Scientist: The target is the GST C-terminal domain of glutathione S-transferase stcT from Emericella nidulans.

Target sequence: TGQEYASIIRWMAFGITEILPALGGWFNPLIGRANFNADNIYQSKDDTLARLKILDNHLCGREYLVGETLSLADLFVLGIVQGAFRFFLDKRWRDEHRNLSTWFERVHALPIVVDVAGPPVLAEYEMPI

Starting minibinder sequence: NNPPFTVEEAEFAIAMIEGSYDETKEAYDALPDPDDDEAVALRSRLIGIDDHWQFFVRVLKRLKEELAA

Computed backbone of the complex, before any changes:
């Protein structure tokens, strides 16, 4: 529907304009792709986690980001947050944010995603700053 | 043959990623010192956008192939 399409676009935009830059500010310095500035990295971490909390809250009572079925929003946002689950979001965090974590496992299990990115890798420990 | 999106939606999503890259690249190119903190941050963003583009294009390519079969 038109409202569902608008919602799909809004979640995709949230991912690429809010989540992706914040996650990059956390991740890239830790792997040597950007200057290491501890205050900036901690700010990026806080921003990332706050924005992921928005997703977790939204997914309360929902299987997918928009409507009752898989949409482009789910695939688009999955690609953005995949690295967070791989390197940062440990079991304690995932247990405290079950809506987003369950959604991640559901969407990542899709054959198309497994074919492209392989099986999910879930962090045992948050990569230290 | 029931992907979660149309070809037009997929093309729009790619355009969003490419537009974000282009805007960030223009901002990066406008800075006189590539080693300045702002320029370094913009370069980091370009890397992240490119990583996402690669993932999403591969997903869409696979889904388009399934439609063509």
């Amino acid at each position: 529907t038109g409202q569902e399409y608008a919602s799909i676009i809004r979640w995709m935009a949230f991912g690429i304009t809010e989540i992706l830059p914040a996650l990059g500010g956390w991740f890239n310095p830790l792997i040597g792709r950007a200057n290491f500035n501890a205050d900036n990295i901690y700010q990026s971490k806080d921003d990332t986690l706050a924005r992921l909390k928005i997703l977790d809250n939204h997914l309360c009572g929902r299987e997918y980001l928009v409507g009752e079925t898989l949409s482009l929003a789910d695939l688009f946002v999955l690609g953005i947050v995949q690295g967070a689950f791989r390197f940062f979001l440990d079991k304690r965090w995932r247990d405290e944010h079950r809506n987003l974590s369950t959604w991640f496992e559901r969407v990542h299990a899709l054959p198309i995603v497994v074919d492209v990115a392989g099986p999910p890798v879930l962090a045992e420990y948050e990569m230290p700053i | 043959n029931n992907p979660p999106f149309t070809v037009e939606e997929a093309e729009f999503a790619i355009a969003m990623i490419e537009g974000s890259y282009d805007e960030t690249k223009e901002a990066y190119d406008a800075l006189p010192d590539p080693d300045d903190d702002e320029a370094v941050a913009l370069r980091s963003r370009l890397i992240g956008i490119d990583d996402h583009w690669q993932f999403f294009v591969r997903v869409l390519k696979r889904l388009k192939e399934e439609l063509a079969a």

Colleague: All the structures and changes in binding here are predictions, not measurements.

Scientist: The first trial is S20A, in the binder's first helix. How does it fare?

Colleague: It comes out ahead of the starting design in the prediction. Both serine and alanine rest against the target's Ile16. Alanine sheds a hydroxyl beside that hydrophobic side chain and suits a helix better, either of which could explain the gain. S20A is carried forward.

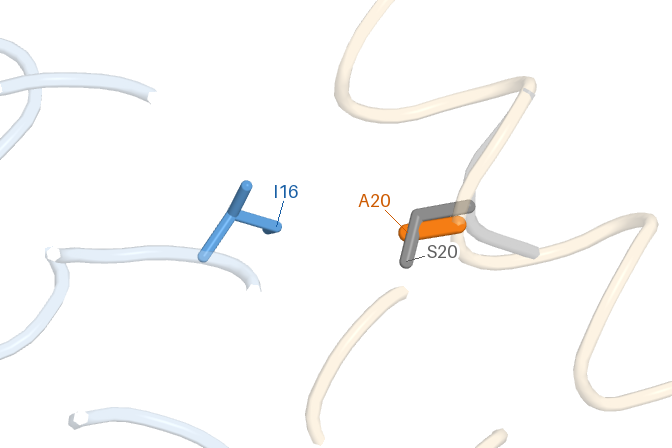
S20A beside the target's Ile16, with the old side chain in gray, the new one in orange and the target residue in blue. Only one of the repeated predictions is pictured each time, with dashes for its possible hydrogen bonds; the text follows the consensus of the predictions, so the two can differ.

Scientist: What about I49V, in the second helix?

Colleague: The prediction puts it behind the best design so far. The binder's Ile49 only grazes the target's Leu20, while valine makes fuller contact with it, so the local contacts don't explain the setback. Isoleucine stays.

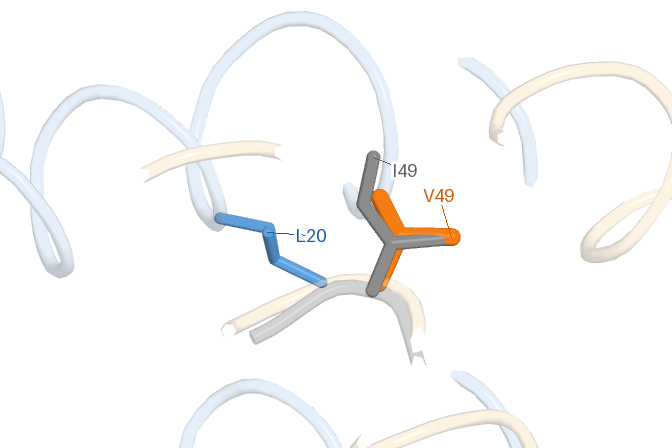
I49V with the target's Leu20.

Scientist: And I47Y, on the same helix?

Colleague: That comes out behind too, and is dropped. Tyrosine lies against the target's loop residue Arg33, as isoleucine does. The bulkier ring finds no new partner and may be harder to accommodate there.

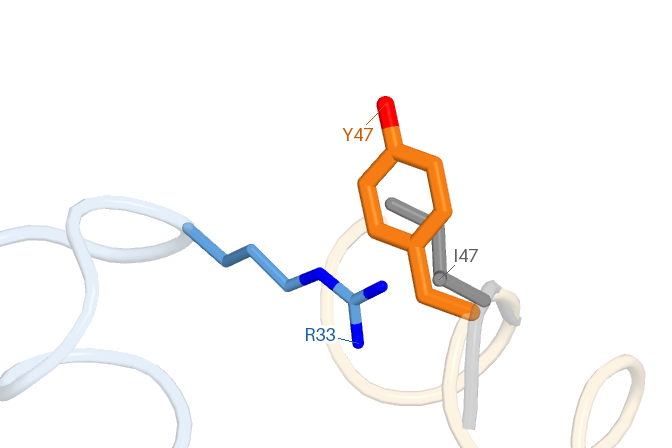
I47Y next to the target's Arg33.

Scientist: What does a small side chain do there, with I47S?

Colleague: It comes out about level in the prediction. Serine gives up most of isoleucine's contact with the target's Arg33, which suggests that this contact contributes little. With nothing gained, the binder keeps Ile47.

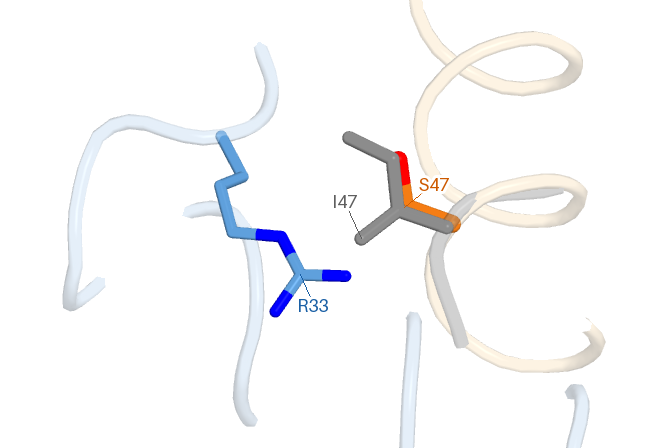
I47S next to the target's Arg33.

Scientist: Next is V40Q+G48W+H52M, all in the second helix.

Colleague: Together they come out far behind. Binder position 40 shifts its contact from the target's Ala34 to Asn35. Where glycine only brushes the target's Leu20 and Arg33, tryptophan reaches Leu20, Leu23 and Phe27. Methionine at 52 keeps histidine's contacts with the target's Phe76 and Ile80 but loses Gly79. No single edit can be blamed, but the added hydrophobic contact isn't enough to carry the set, and all three are dropped.

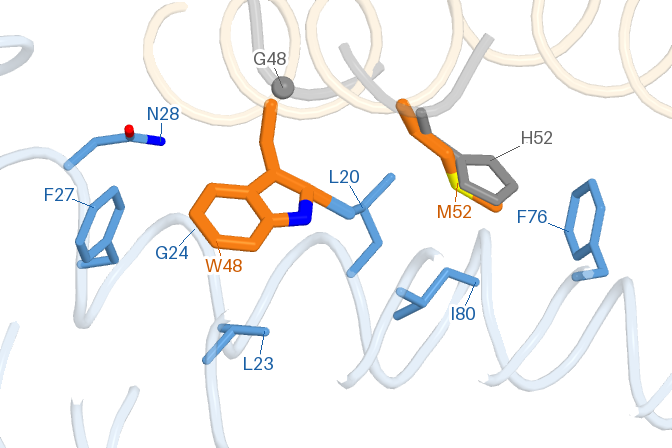
H52M and G48W among the target's Leu20, Leu23, Phe27, Phe76 and Ile80.

Scientist: How does I47Q compare with the best design so far?

Colleague: The two are about even in the prediction. Glutamine stays against the target's Arg33 and adds a hydrogen bond to it. That bond may merely replace ones both groups would make with water. The edit isn't kept.

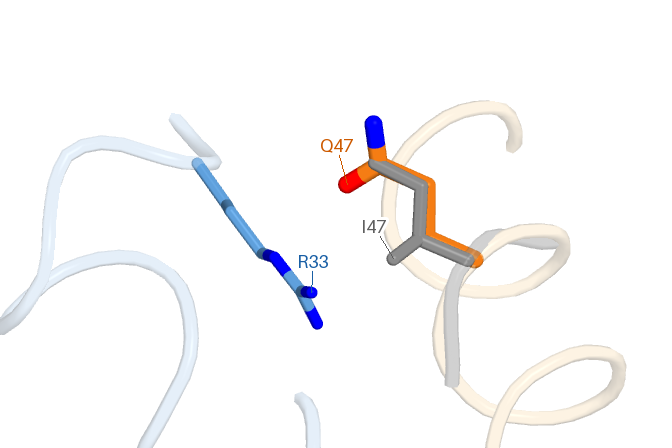
I47Q with the target's Arg33.

Scientist: Back in the first helix, what happens with I17M?

Colleague: It falls behind in the prediction, so isoleucine remains. Both side chains touch the target's Ile16 and Phe76, leaving no clear explanation in the local contacts. Methionine is more flexible and may cost more to hold still against the same hydrophobic patch.

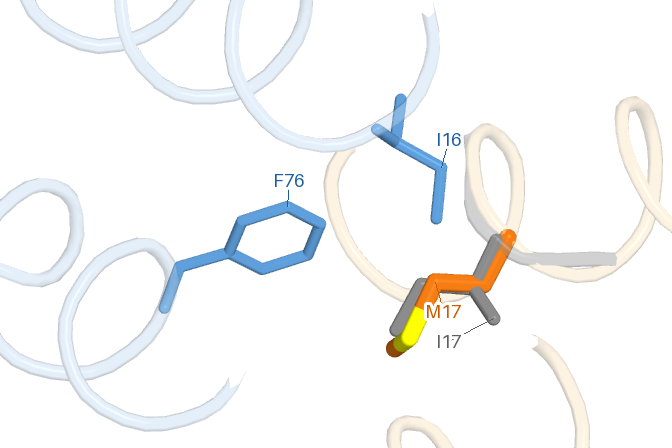
I17M beside the target's Ile16 and Phe76.

Scientist: And E8A, near the start of that helix?

Colleague: The prediction is essentially unchanged. The binder's Glu8 leans on the target's Tyr5 and hydrogen-bonds to it, whereas alanine scarcely reaches it. That interaction seems dispensable, but removing it brings no benefit, so glutamate stays.

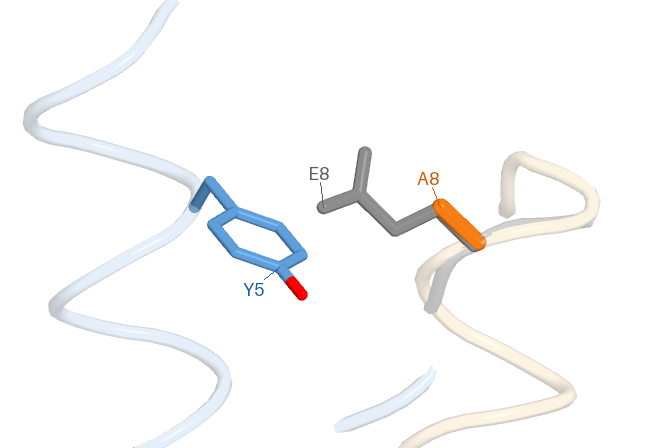
E8A with the target's Tyr5.

Scientist: What does H52W do in the second helix?

Colleague: It comes out far behind. The binder's His52 sits against the target's Phe76, Gly79 and Ile80. Tryptophan keeps those partners, reaches Ile16 and hydrogen-bonds to the backbone of Phe76. Elsewhere, though, the binder's Ala13 and Ile17 lose contact with the target's Met12 and Ile16, respectively, and its Asp37 loses a hydrogen bond to the target's Asn35. The large ring may be making room for itself at the first helix's expense. It is discarded.

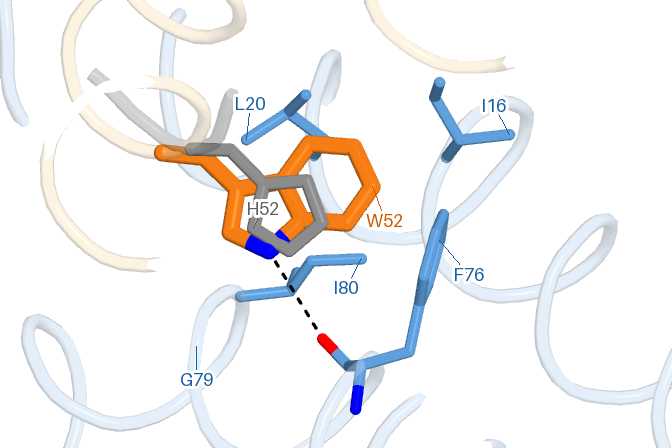
H52W among the target's Ile16, Leu20, Phe76, Gly79 and Ile80.

Scientist: How about G48D, one helical turn away?

Colleague: This one comes out ahead in the prediction. Glycine has only glancing contact with the target's Leu20 and Arg33. Aspartate settles against Leu20, hydrogen-bonds to the target's Asn28 and forms a salt bridge with Arg33. It appears to fill unused space while pairing its negative charge with a positive one. G48D joins S20A in the best design so far.

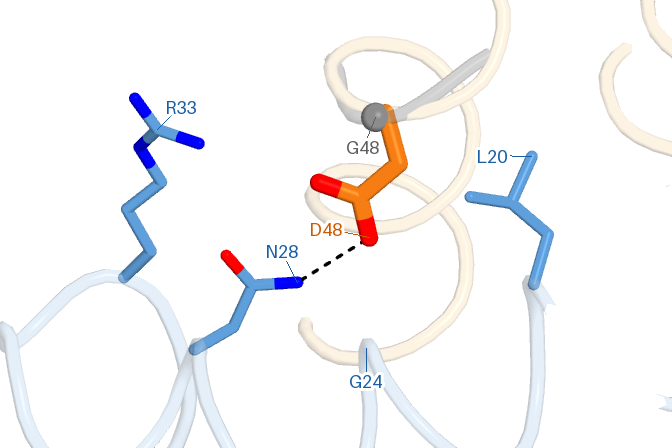
G48D with the target's Leu20, Gly24, Asn28 and Arg33.

Scientist: What is the result for A10L+D48M+H52Q, which spans both helices?

Colleague: The combination comes out ahead of the best design so far. At binder position 48, methionine gives up the hydrogen bond and salt bridge and lies along the target's Leu20, Leu23 and Gly24, a surface suited to a nonpolar chain. At 52, glutamine keeps histidine's contacts with the target's Gly79 and Ile80 and hydrogen-bonds to the backbone of Phe76 and Ile80. Its slim amide may satisfy polar backbone groups within an otherwise hydrophobic patch.

Leucine at binder position 10 only skims the target's Leu72 and Leu75, much as alanine skims Leu72. The binder's Phe5 also gains contacts with the target's Leu70, Ser71 and Leu75, while some first-helix contacts disappear. The credit can't be divided among the edits, and all three are carried forward.

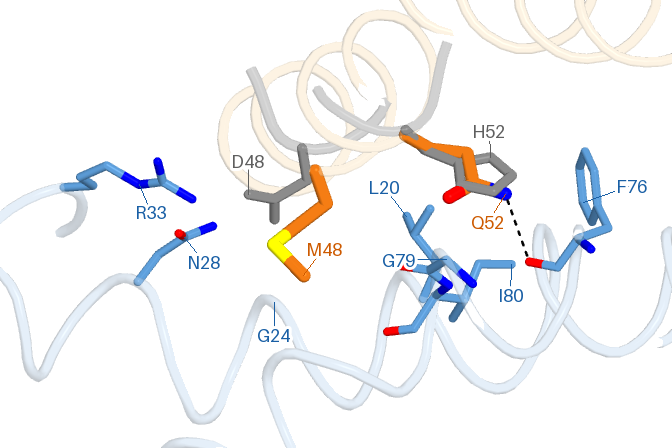
D48M and H52Q with the target's Leu20, Gly24, Asn28, Arg33, Phe76, Gly79 and Ile80.

Scientist: How does I47Q fare with these new neighbors?

Colleague: Again it comes out about level. Glutamine touches the target's Arg33 as isoleucine does, this time without a hydrogen bond. The position seems tolerant of small and medium side chains, with only tyrosine faring worse. The binder retains Ile47.

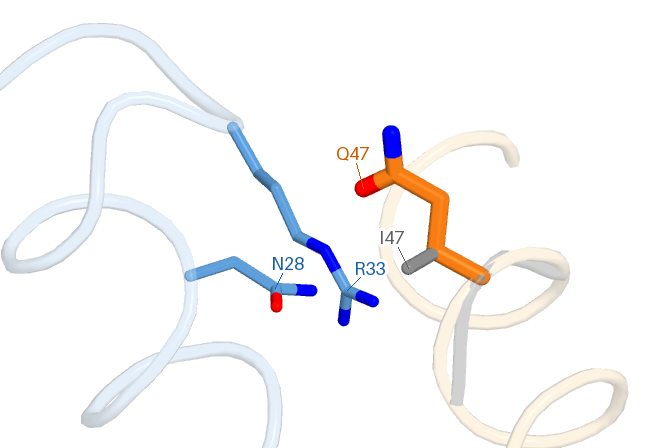
I47Q near the target's Asn28 and Arg33.

Scientist: Further along the second helix, what about F56D?

Colleague: The prediction places it far behind. The binder's Phe56 nestles against the target's Leu75 and Phe76. Aspartate still touches Phe76 and hydrogen-bonds to the backbone of the target's Gly79, but it loses Leu75, and the binder's Phe5, Glu9 and Phe12 lose contacts too. The new bond probably can't repay removing an aromatic ring and putting a charge in hydrophobic surroundings. Phenylalanine stays.

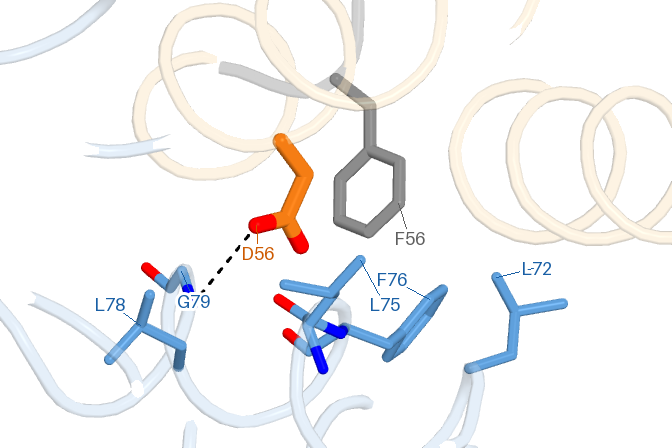
F56D among the target's Leu72, Leu75, Phe76, Leu78 and Gly79.

Scientist: And I17L, in the first helix?

Colleague: It is roughly a tie in the prediction. In this design, the binder's Ile17 contacts the target's Phe76, and leucine reaches Ile16 as well, to no clear advantage. Given the earlier result for methionine, the site may prefer a branched hydrophobic side chain. Isoleucine is kept.

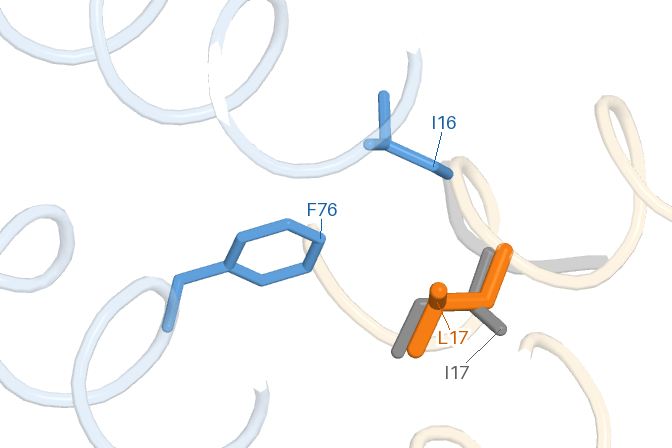
I17L beside the target's Ile16 and Phe76.

Scientist: What happens with F12Q+S44N+V59D, across both helices?

Colleague: They come out far behind. The binder's Phe12 covers the target's Ile9 and Met12, whereas glutamine merely brushes Tyr5. The binder's Ser44 hydrogen-bonds to the target's Asn28 and the backbone of Gly24, while asparagine loses those bonds and makes only faint contact. At 59, valine touches the target's Ile112 and Val116, but aspartate keeps only Val116, setting a charge against it. Any of these losses could matter, and this trial can't separate them. None of the edits is kept.

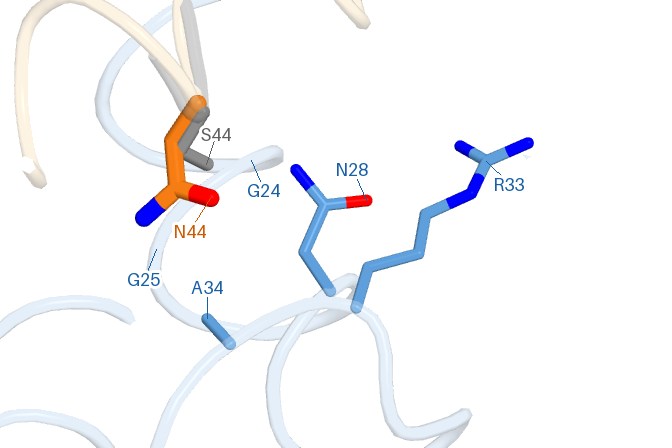
S44N with the target's Gly24, Gly25, Asn28, Arg33 and Ala34.

Scientist: How does D51E do, in the second helix?

Colleague: It comes out neither ahead nor behind. Aspartate and glutamate both form a salt bridge with the target's Arg33, so the extra length seems to add nothing. The binder keeps Asp51.

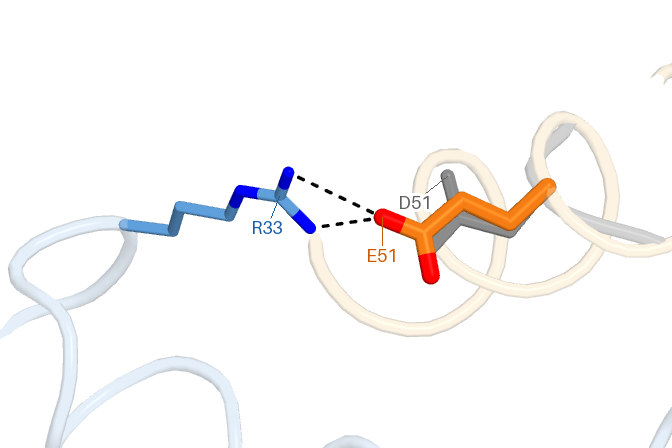
D51E with the target's Arg33.

Scientist: Which design is best overall?

Colleague: The one carrying A10L+S20A+G48M+H52Q relative to the start. It comes out far ahead of the starting design in the prediction, and its interface is modelled with confidence.

Its sequence is: NNPPFTVEELEFAIAMIEGAYDETKEAYDALPDPDDDEAVALRSRLIMIDDQWQFFVRVLKRLKEELAA

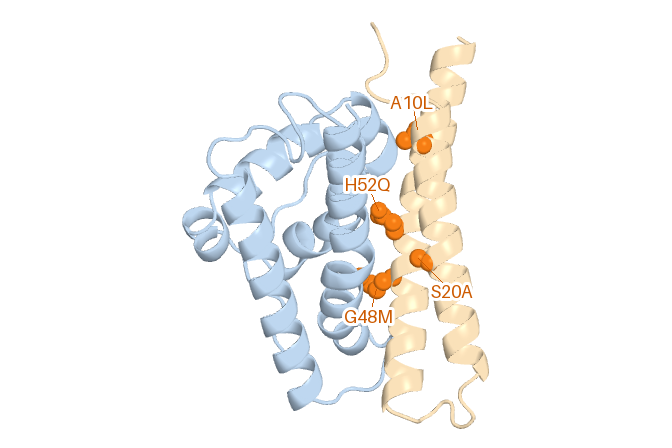
The whole final complex, with the target in pale blue, the binder in pale orange and the side chains that differ from the start as orange spheres.

Scientist: So what does this target want from a binder?

Colleague: The predictions favor a hydrophobic face over the target's Leu72, Leu75 and Phe76, supplied by the binder's Phe5, Ala13, Ile17 and Phe56. Single edits support phenylalanine over aspartate at 56, isoleucine or leucine at 17, and alanine over serine at 20, beside the target's Ile16.

At binder position 48, they favor aspartate over glycine, and methionine does better still when accompanied by Leu10 and the backbone-bonding Gln52. The binder's hydrophobic Phe12 and Val59 and its hydrogen-bonding Ser44 look worth preserving, though they are tested only together. Either acidic residue at 51 can pair with the target's Arg33, and binder positions 8 and 47 allow some freedom.

The predictions argue against tryptophan at 52, tyrosine at 47, methionine at 17, valine at 49 and a negative charge at 56. Overall, they favor side chains that fit without disturbing neighboring contacts, since an extra hydrogen bond or a larger contact patch does not reliably improve predicted binding.